Designing a nanobody against a bacterial Rap1a domain protein

A glutamate on one of the target's helices sits in the middle of this binding site, with aromatic and other nonpolar side chains close by and charged ones around them. The target is a bacterial Rap1a immunity protein domain-containing protein, and the binder is a nanobody. Every structure here, and every gain, loss or tie in binding, is a computed estimate rather than a measurement.

Target sequence: MKKTALIIIGLSLLAASPVMAEKQVEPVTTRYLYNACMDAAYQDDNLYTRTYCLAFIQGAVNAHIHLTSSYNLPSQYCLPMANVEKKMAGIFIKYVEDNPHFFKKPAIQTLYYALHDAFPCPESQPAN

Starting nanobody: EVQLVESGGGLVQAGGSLRLSCVASGIIVERAGLAWYRQPPGNERDWVATISPMGTSYADSVKGRFTVSRDNAKNTLYLQMNSLEPEDTATYYCWDMNRDIWGQGTLVTVSS

The two are predicted to dock like this:
């Protein structure tokens, strides 16, 4: 008859789990990146948002390269030679303007689709 | 405060033309991402056209008939609608894509 109270106390420890879930990182929205990239492409009156656009895109590309090579995954887009950050910003902007339903989606997802559409890889190879 | 005010809607016969205006305040139209949407009776809003410093884009259903433009001196967005069809009947909205702000809409009715 005694161990039942200890189980109830154990449920109190499980109740602490919701506090950890409250700290989830909110993804950067497509709208936020769109606004930053408009500054990068067409204005220079806000250095922070312009730098944010270019850094976000470069970071996403670097992460994609790292993860695909480290885990032997097929590349999802094939960029031409280096120094394409401004071109990628324009491609992202146009993709969003053609597909406005992405505005509430994560920016990384929309950027992936924009780059995939603009920079297709050579004919796909058999899975290795 | 950002405000968008549409005007120029009305009744027009099929095959006719109409120009809608969207006067903006609190934003610079030249630098903005702006769009026209339309809501046919009993339906959801559909994309019509987009204009930004990147250029213009059009839904397939309006290509060749509609032209979006802007007058930067008047801070105004336009939609020129030609060869109108009854299916173009809708409330037309301008939309500030940067700030997610809509105008009140202007009704266009195309009669046969």
């Amino acid at each position: 008859m005694k161990k039942t109270a200890l189980i109830i106390i154990g449920l109190s420890l499980l109740a602490a789990s919701p506090v950890m879930a409250e700290k989830q990182v909110e993804p950067v929205t497509t709208r936020y990146l769109y606004n930053a990239c408009m500054d990068a492409a067409y204005q220079d009156d806000n250095l922070y948002t312009r730098t944010y656009c270019l850094a976000f895109i470069q970071g996403a590309v670097n992460a994609h390269i790292h993860l695909t090579s480290s885990y032997n995954l097929p590349s999802q887009y094939c960029l031409p030679m280096a120094n394409v950050e401004k071109k990628m910003a324009g491609i992202f902007i146009k993709y969003v303007e053609d597909n406005p339903h992405f505005f509430k989606k994560p920016a990384i997802q929309t950027l992936y689709y924009a780059l995939h559409d603009a920079f297709p890889c050579p004919e796909s190879q058999p899975a290795n | 405060e950002v405000q968008l005010v549409e005007s120029g809607g009305g009744l027009v016969q099929a095959g006719g033309s109409l120009r809608l205006s969207c006067v903006a305040s609190g934003i610079i139209v030249e630098r903005a991402g702006l769009a026209w949407y339309r809501q046919p009776p009993g339906n959801e809003r559909d994309w019509v056209a987009t204009i930004s410093p990147m250029g213009t884009s059009y839904a397939d259903s309006v290509k060749g008939r509609f032209t979006v433009s802007r007058d930067n001196a008047k801070n105004t967005l336009y939609l020129q609608m030609n060869s109108l069809e009854p299916e173009d009947t809708a409330t037309y909205y301008c939309w500030d894509m940067n700030r997610d702000i809509w105008g009140q809409g202007t009704l266009v009715t195309v009669s046969s």

Numbering runs sequentially along each chain, without an antibody scheme. The glutamate is target E97. In the starting model, the binder's CDR2 loop hydrogen bonds to its backbone through T50 and to the residue again through S52, while P53 and M54 lie against target Y42. In the binder's CDR3, W95 and M97 meet target F103, N98 bonds to target N35, and D100 pairs with target R31. Each candidate is built on the best design so far and compared with it, and its changes are kept only if it comes out ahead.

The first candidate combines M54R in CDR2 with M97F in CDR3, and the pair is predicted to hurt binding badly. Binder M54 had rested on target Y42, G90 and I93, and binder M97 on target E97 and F103. The variant cannot be placed reliably on the target, and this result alone cannot tell us which change is responsible.

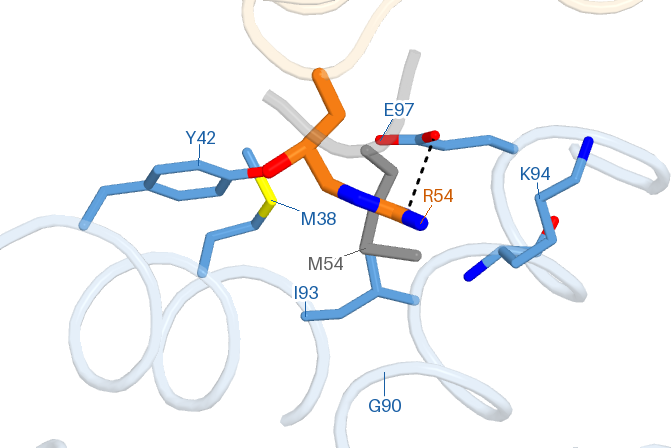
M54R among target M38, Y42, G90, I93, K94 and E97, with the old side chain gray, the new one orange and target residues blue. These views use one predicted model apiece and draw its polar contacts as dashes; the discussion ignores those that don't recur across predictions.

Carrying S52P in CDR2 and R99P in CDR3, the binder is expected to attach much less firmly. No dependable bound arrangement emerges. Proline lacks the hydroxyl with which binder S52 can bond to target E97. Binder R99 had no steady contact, but proline restricts the backbone and could distort either loop.

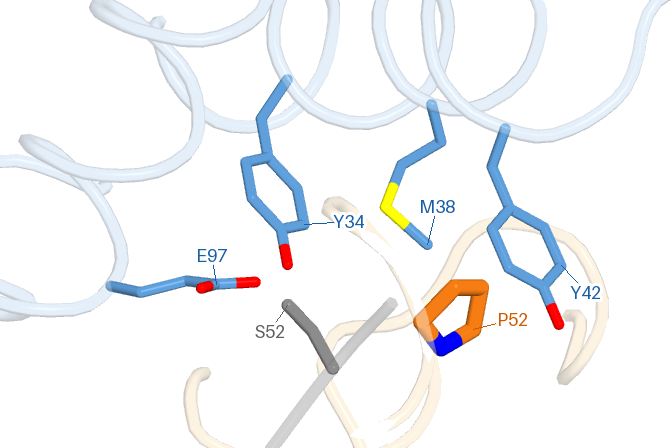
S52P with target Y34, M38, Y42 and E97.

M97F alone likely makes a far looser binder. Besides touching target E97 and F103, binder M97 made a backbone hydrogen bond to target R31; with phenylalanine, the binder's position becomes uncertain. A rigid ring may not fit where a flexible methionine does. This change would be enough to account for the first candidate's result.

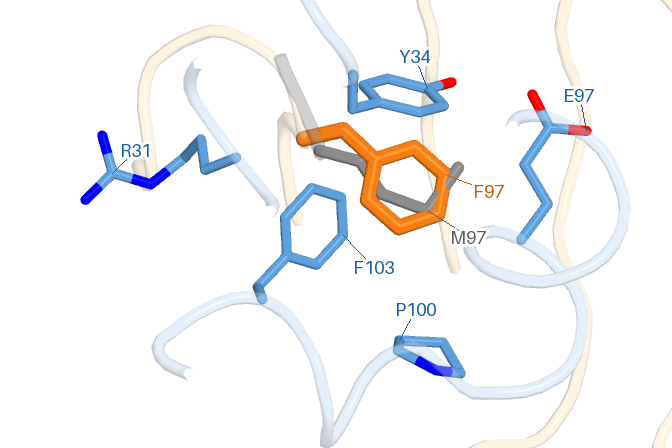
M97F with target R31, Y34, E97, P100 and F103.

All told, the variant with P53A and R99L is predicted to bind far more weakly, and it finds no convincing placement. Alanine offers less surface to target Y42 than binder P53 did, and may let CDR2 relax out of shape. The leucine in CDR3 could also contribute.

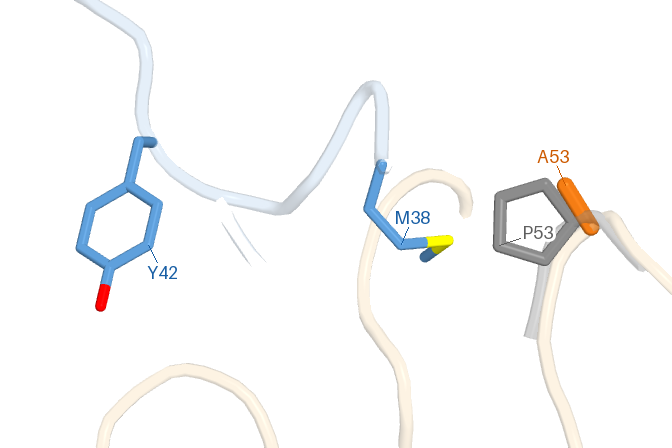
P53A with target M38 and Y42.

For S52E with M97W, predicted affinity is far lower than for the best design so far. There is no trustworthy complex to inspect, but both changes have plausible costs. One replaces a hydrogen bond partner of target E97 with a like charge, and the other puts a still larger ring at binder position 97.

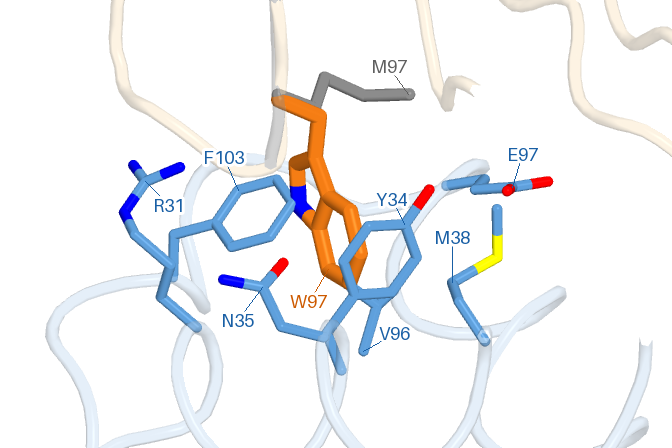
M97W, laid onto the earlier design's pose, with target R31, Y34, N35, M38, V96, E97 and F103.

M54R is next evaluated with N98R in CDR3, and together they help predicted binding. Binder R54 gives up methionine's contacts with target Y42 and G90, but lies along I93 and K94 and forms a salt bridge with E97. Binder R98 keeps the backbone bond to target N35 and trades asparagine's side-chain bond for a salt bridge with D39. Binder W47 and M97 gain contact with target P100, while binder P53 leaves target Y42 and binder S57 loses its bond to target K94. Positive charges plausibly suit these acidic residues, though neither arginine can take the credit alone. Both are carried forward in the new best design so far.

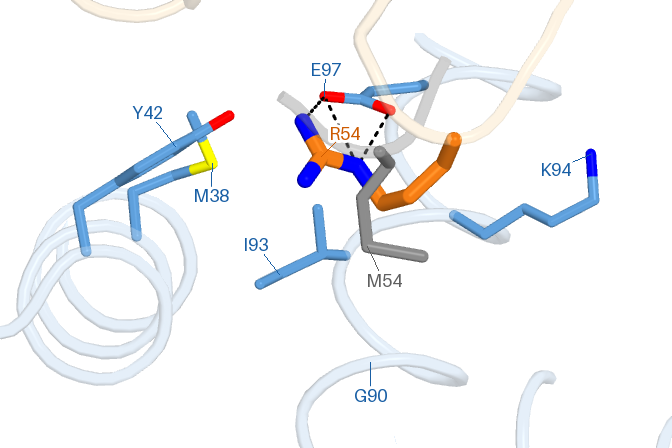
M54R with target M38, Y42, G90, I93, K94 and E97.

With T50Y in CDR2, the binder is expected to hold the target much less firmly. Binder T50 sat against target E97 and bonded to its backbone, and the tyrosine variant has no well-defined bound position. Tyrosine keeps a hydroxyl, but at the end of a ring that probably overfills this close contact.

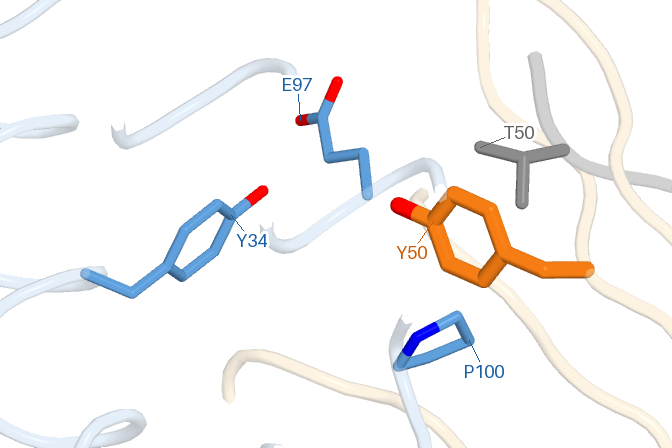
T50Y with target Y34, E97 and P100.

T50N with M97E likely gives a far looser binder, again without a reliable model of the complex. Asparagine may not reproduce threonine's bond to the target backbone. Glutamate at binder position 97 brings a negative charge beside target E97 and the nonpolar P100 and F103. Either could be responsible.

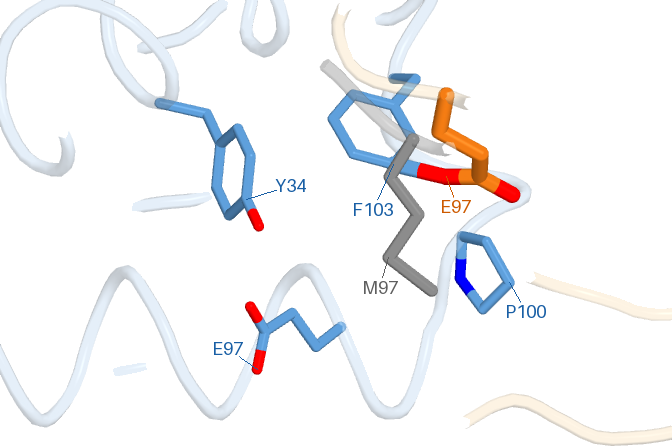
M97E with target Y34, E97, P100 and F103.

On balance, the G33W variant, changed in CDR1, is predicted to bind far more weakly. Binder G33 only grazed target Y34 and E97, yet tryptophan leaves the binder without a credible placement. A faint contact need not mean spare room: glycine may be what lets the two surfaces approach.

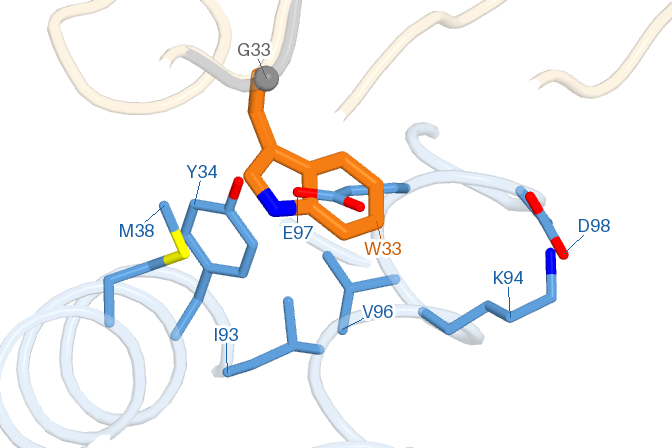
G33W, laid onto the earlier design's pose, with target Y34, M38, I93, K94, V96, E97 and D98.

For M97Y, computed affinity is much lower. The methionine had nestled against target E97, P100 and F103, and no clear binding arrangement replaces that fit. Tyrosine echoes phenylalanine here, which suggests that the ring itself is the difficulty.

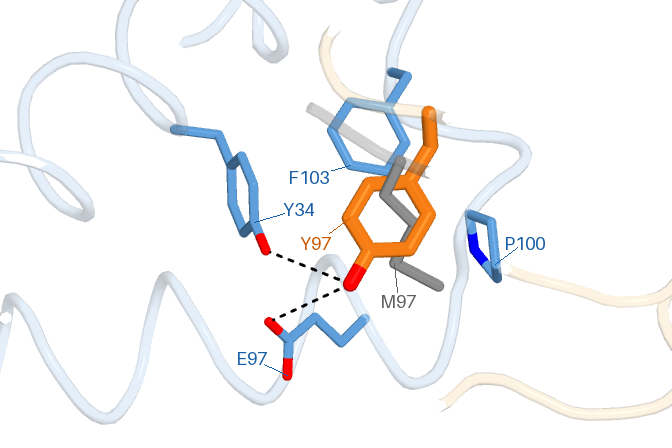
M97Y with target Y34, E97, P100 and F103.

When R54Y is evaluated, it hurts predicted binding. Binder Y54 lies against target M38, G90 and I93, giving up arginine's contact with K94 and its salt bridge with E97. Binder W47 and M97 also come away from target P100, and binder S57 rests less closely on target D98. The new nonpolar contacts apparently do not cover these losses.

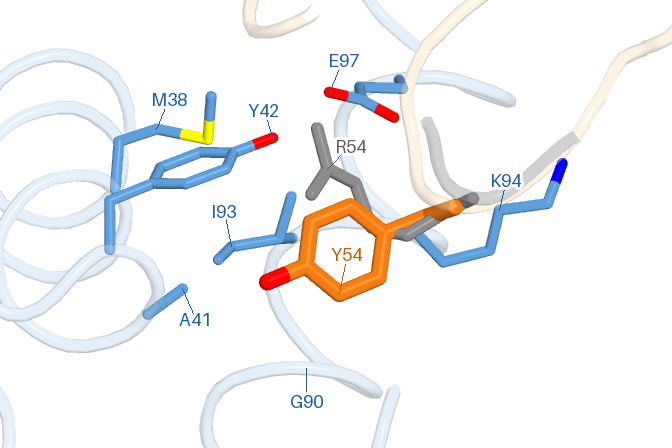
R54Y with target M38, A41, Y42, G90, I93, K94 and E97.

Carrying R54F, the binder is expected to attach about as firmly as the best design so far. Phenylalanine also loses the salt bridge, but covers target K94 as well as M38, G90 and I93. Binder P53 returns to target Y42 and binder S57 bonds to target K94 again, while binder T50 loses its backbone bond and binder W47 leaves target P100. Good nonpolar contact can apparently stand in for the charge, and tyrosine's hydroxyl may be what suits this patch less well. R54 stays.

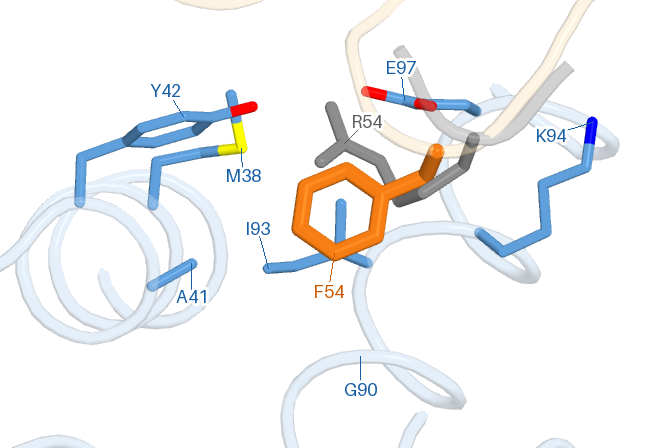
R54F with target M38, A41, Y42, G90, I93, K94 and E97.

G33F with S57E in CDR2 likely makes a much looser binder, whose placement is unresolved. Phenylalanine may crowd binder position 33 as tryptophan seems to, while glutamate turns serine's hydrogen bond with target D98 into a possible repulsion. The two effects cannot be separated.

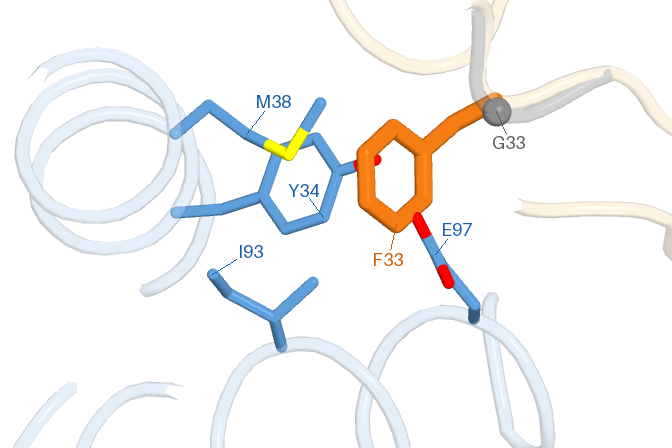
G33F, laid onto the earlier design's pose, with target Y34, M38, I93 and E97.

Overall, the R99W variant is predicted to bind more strongly. Both the old and new side chains only brush target R31, so direct contact does not explain the gain. Elsewhere, binder R31 meets target Q43, binder Y37 meets target P100 and binder P53 meets target M38, while binder M97 loses its contacts with target R31, E97 and P100. Tryptophan may shift how CDR3 sits. It is carried forward, joining R54 and R98 in the best design so far.

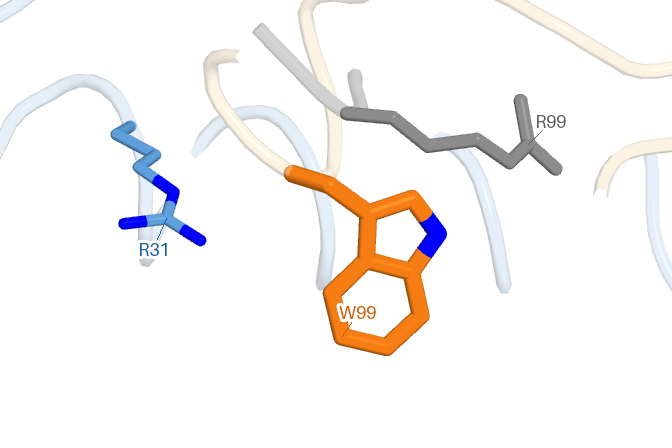
R99W with target R31.

For R54G with S57D, predicted affinity is far lower, and no reliable complex forms in the model. Binder R54 had by now spanned target Y42, I93, K94 and E97, keeping its salt bridge despite the nearby positive charge of K94. Glycine removes that whole side chain, and aspartate sets a like charge against target D98. Both may matter.

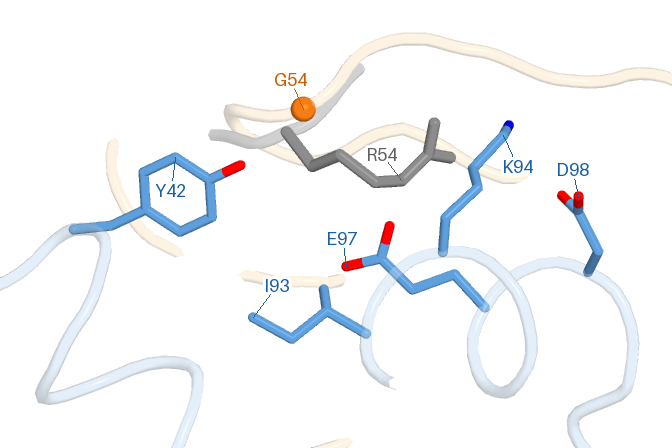
R54G with target Y42, I93, K94, E97 and D98.

Binding is evaluated for W95M in CDR3, which hurts it in the prediction. Binder W95 covered target P100 and F103, whereas methionine just skims target R31. Binder M97 recovers its earlier contacts, but binder Y37, W47 and P53 lose theirs with target P100, D98 and M38, respectively. A broad ring seems to suit this nonpolar patch better than a slim chain.

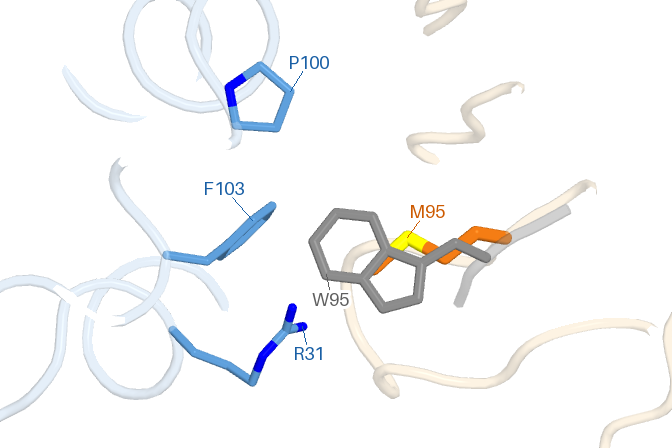
W95M with target R31, P100 and F103.

With R98T, the binder is expected to attach less firmly. Binder T98 makes backbone hydrogen bonds with target R31 and N35, but is short and uncharged, and the salt bridge to target D39 disappears. This suggests that arginine's reach and charge contribute at this position.

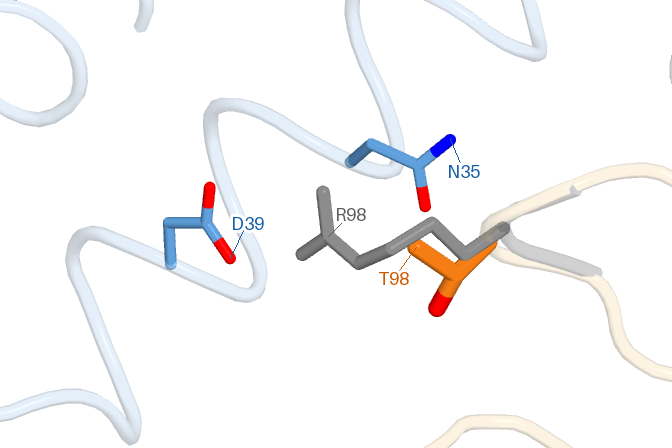
R98T with target N35 and D39.

The best design overall carries M54R, N98R and R99W. Its predicted binding is far better than the starting design's, although the modelled interface is only moderately confident.

Final nanobody: EVQLVESGGGLVQAGGSLRLSCVASGIIVERAGLAWYRQPPGNERDWVATISPRGTSYADSVKGRFTVSRDNAKNTLYLQMNSLEPEDTATYYCWDMRWDIWGQGTLVTVSS

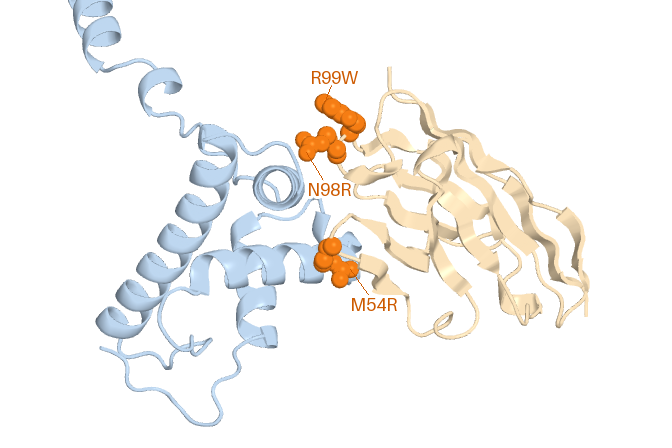
The whole final complex, with the target pale blue, the binder pale orange and side chains that differ from the start as orange spheres.

The predictions favor a binder that surrounds target E97 with small hydroxyl side chains at positions 50 and 52, and meets target D98 with serine at 57. Binder position 54 needs a substantial side chain along target I93 and K94, either arginine, which also pairs with E97, or phenylalanine, which does about as well. Beside it, binder P53 rests on target M38 and Y42. In CDR3, the predictions favor tryptophan at 95 over target P100 and F103, flexible methionine at 97, arginine at 98 reaching target D39, and tryptophan at 99, for reasons the contacts leave open.

They argue against large rings at binder positions 33, 50 and 97, and against tyrosine at 54. Acidic side chains facing target E97 or D98 also look unfavorable, as do moving proline into or out of CDR2 and removing the side chain at 54, though that evidence comes only from paired changes.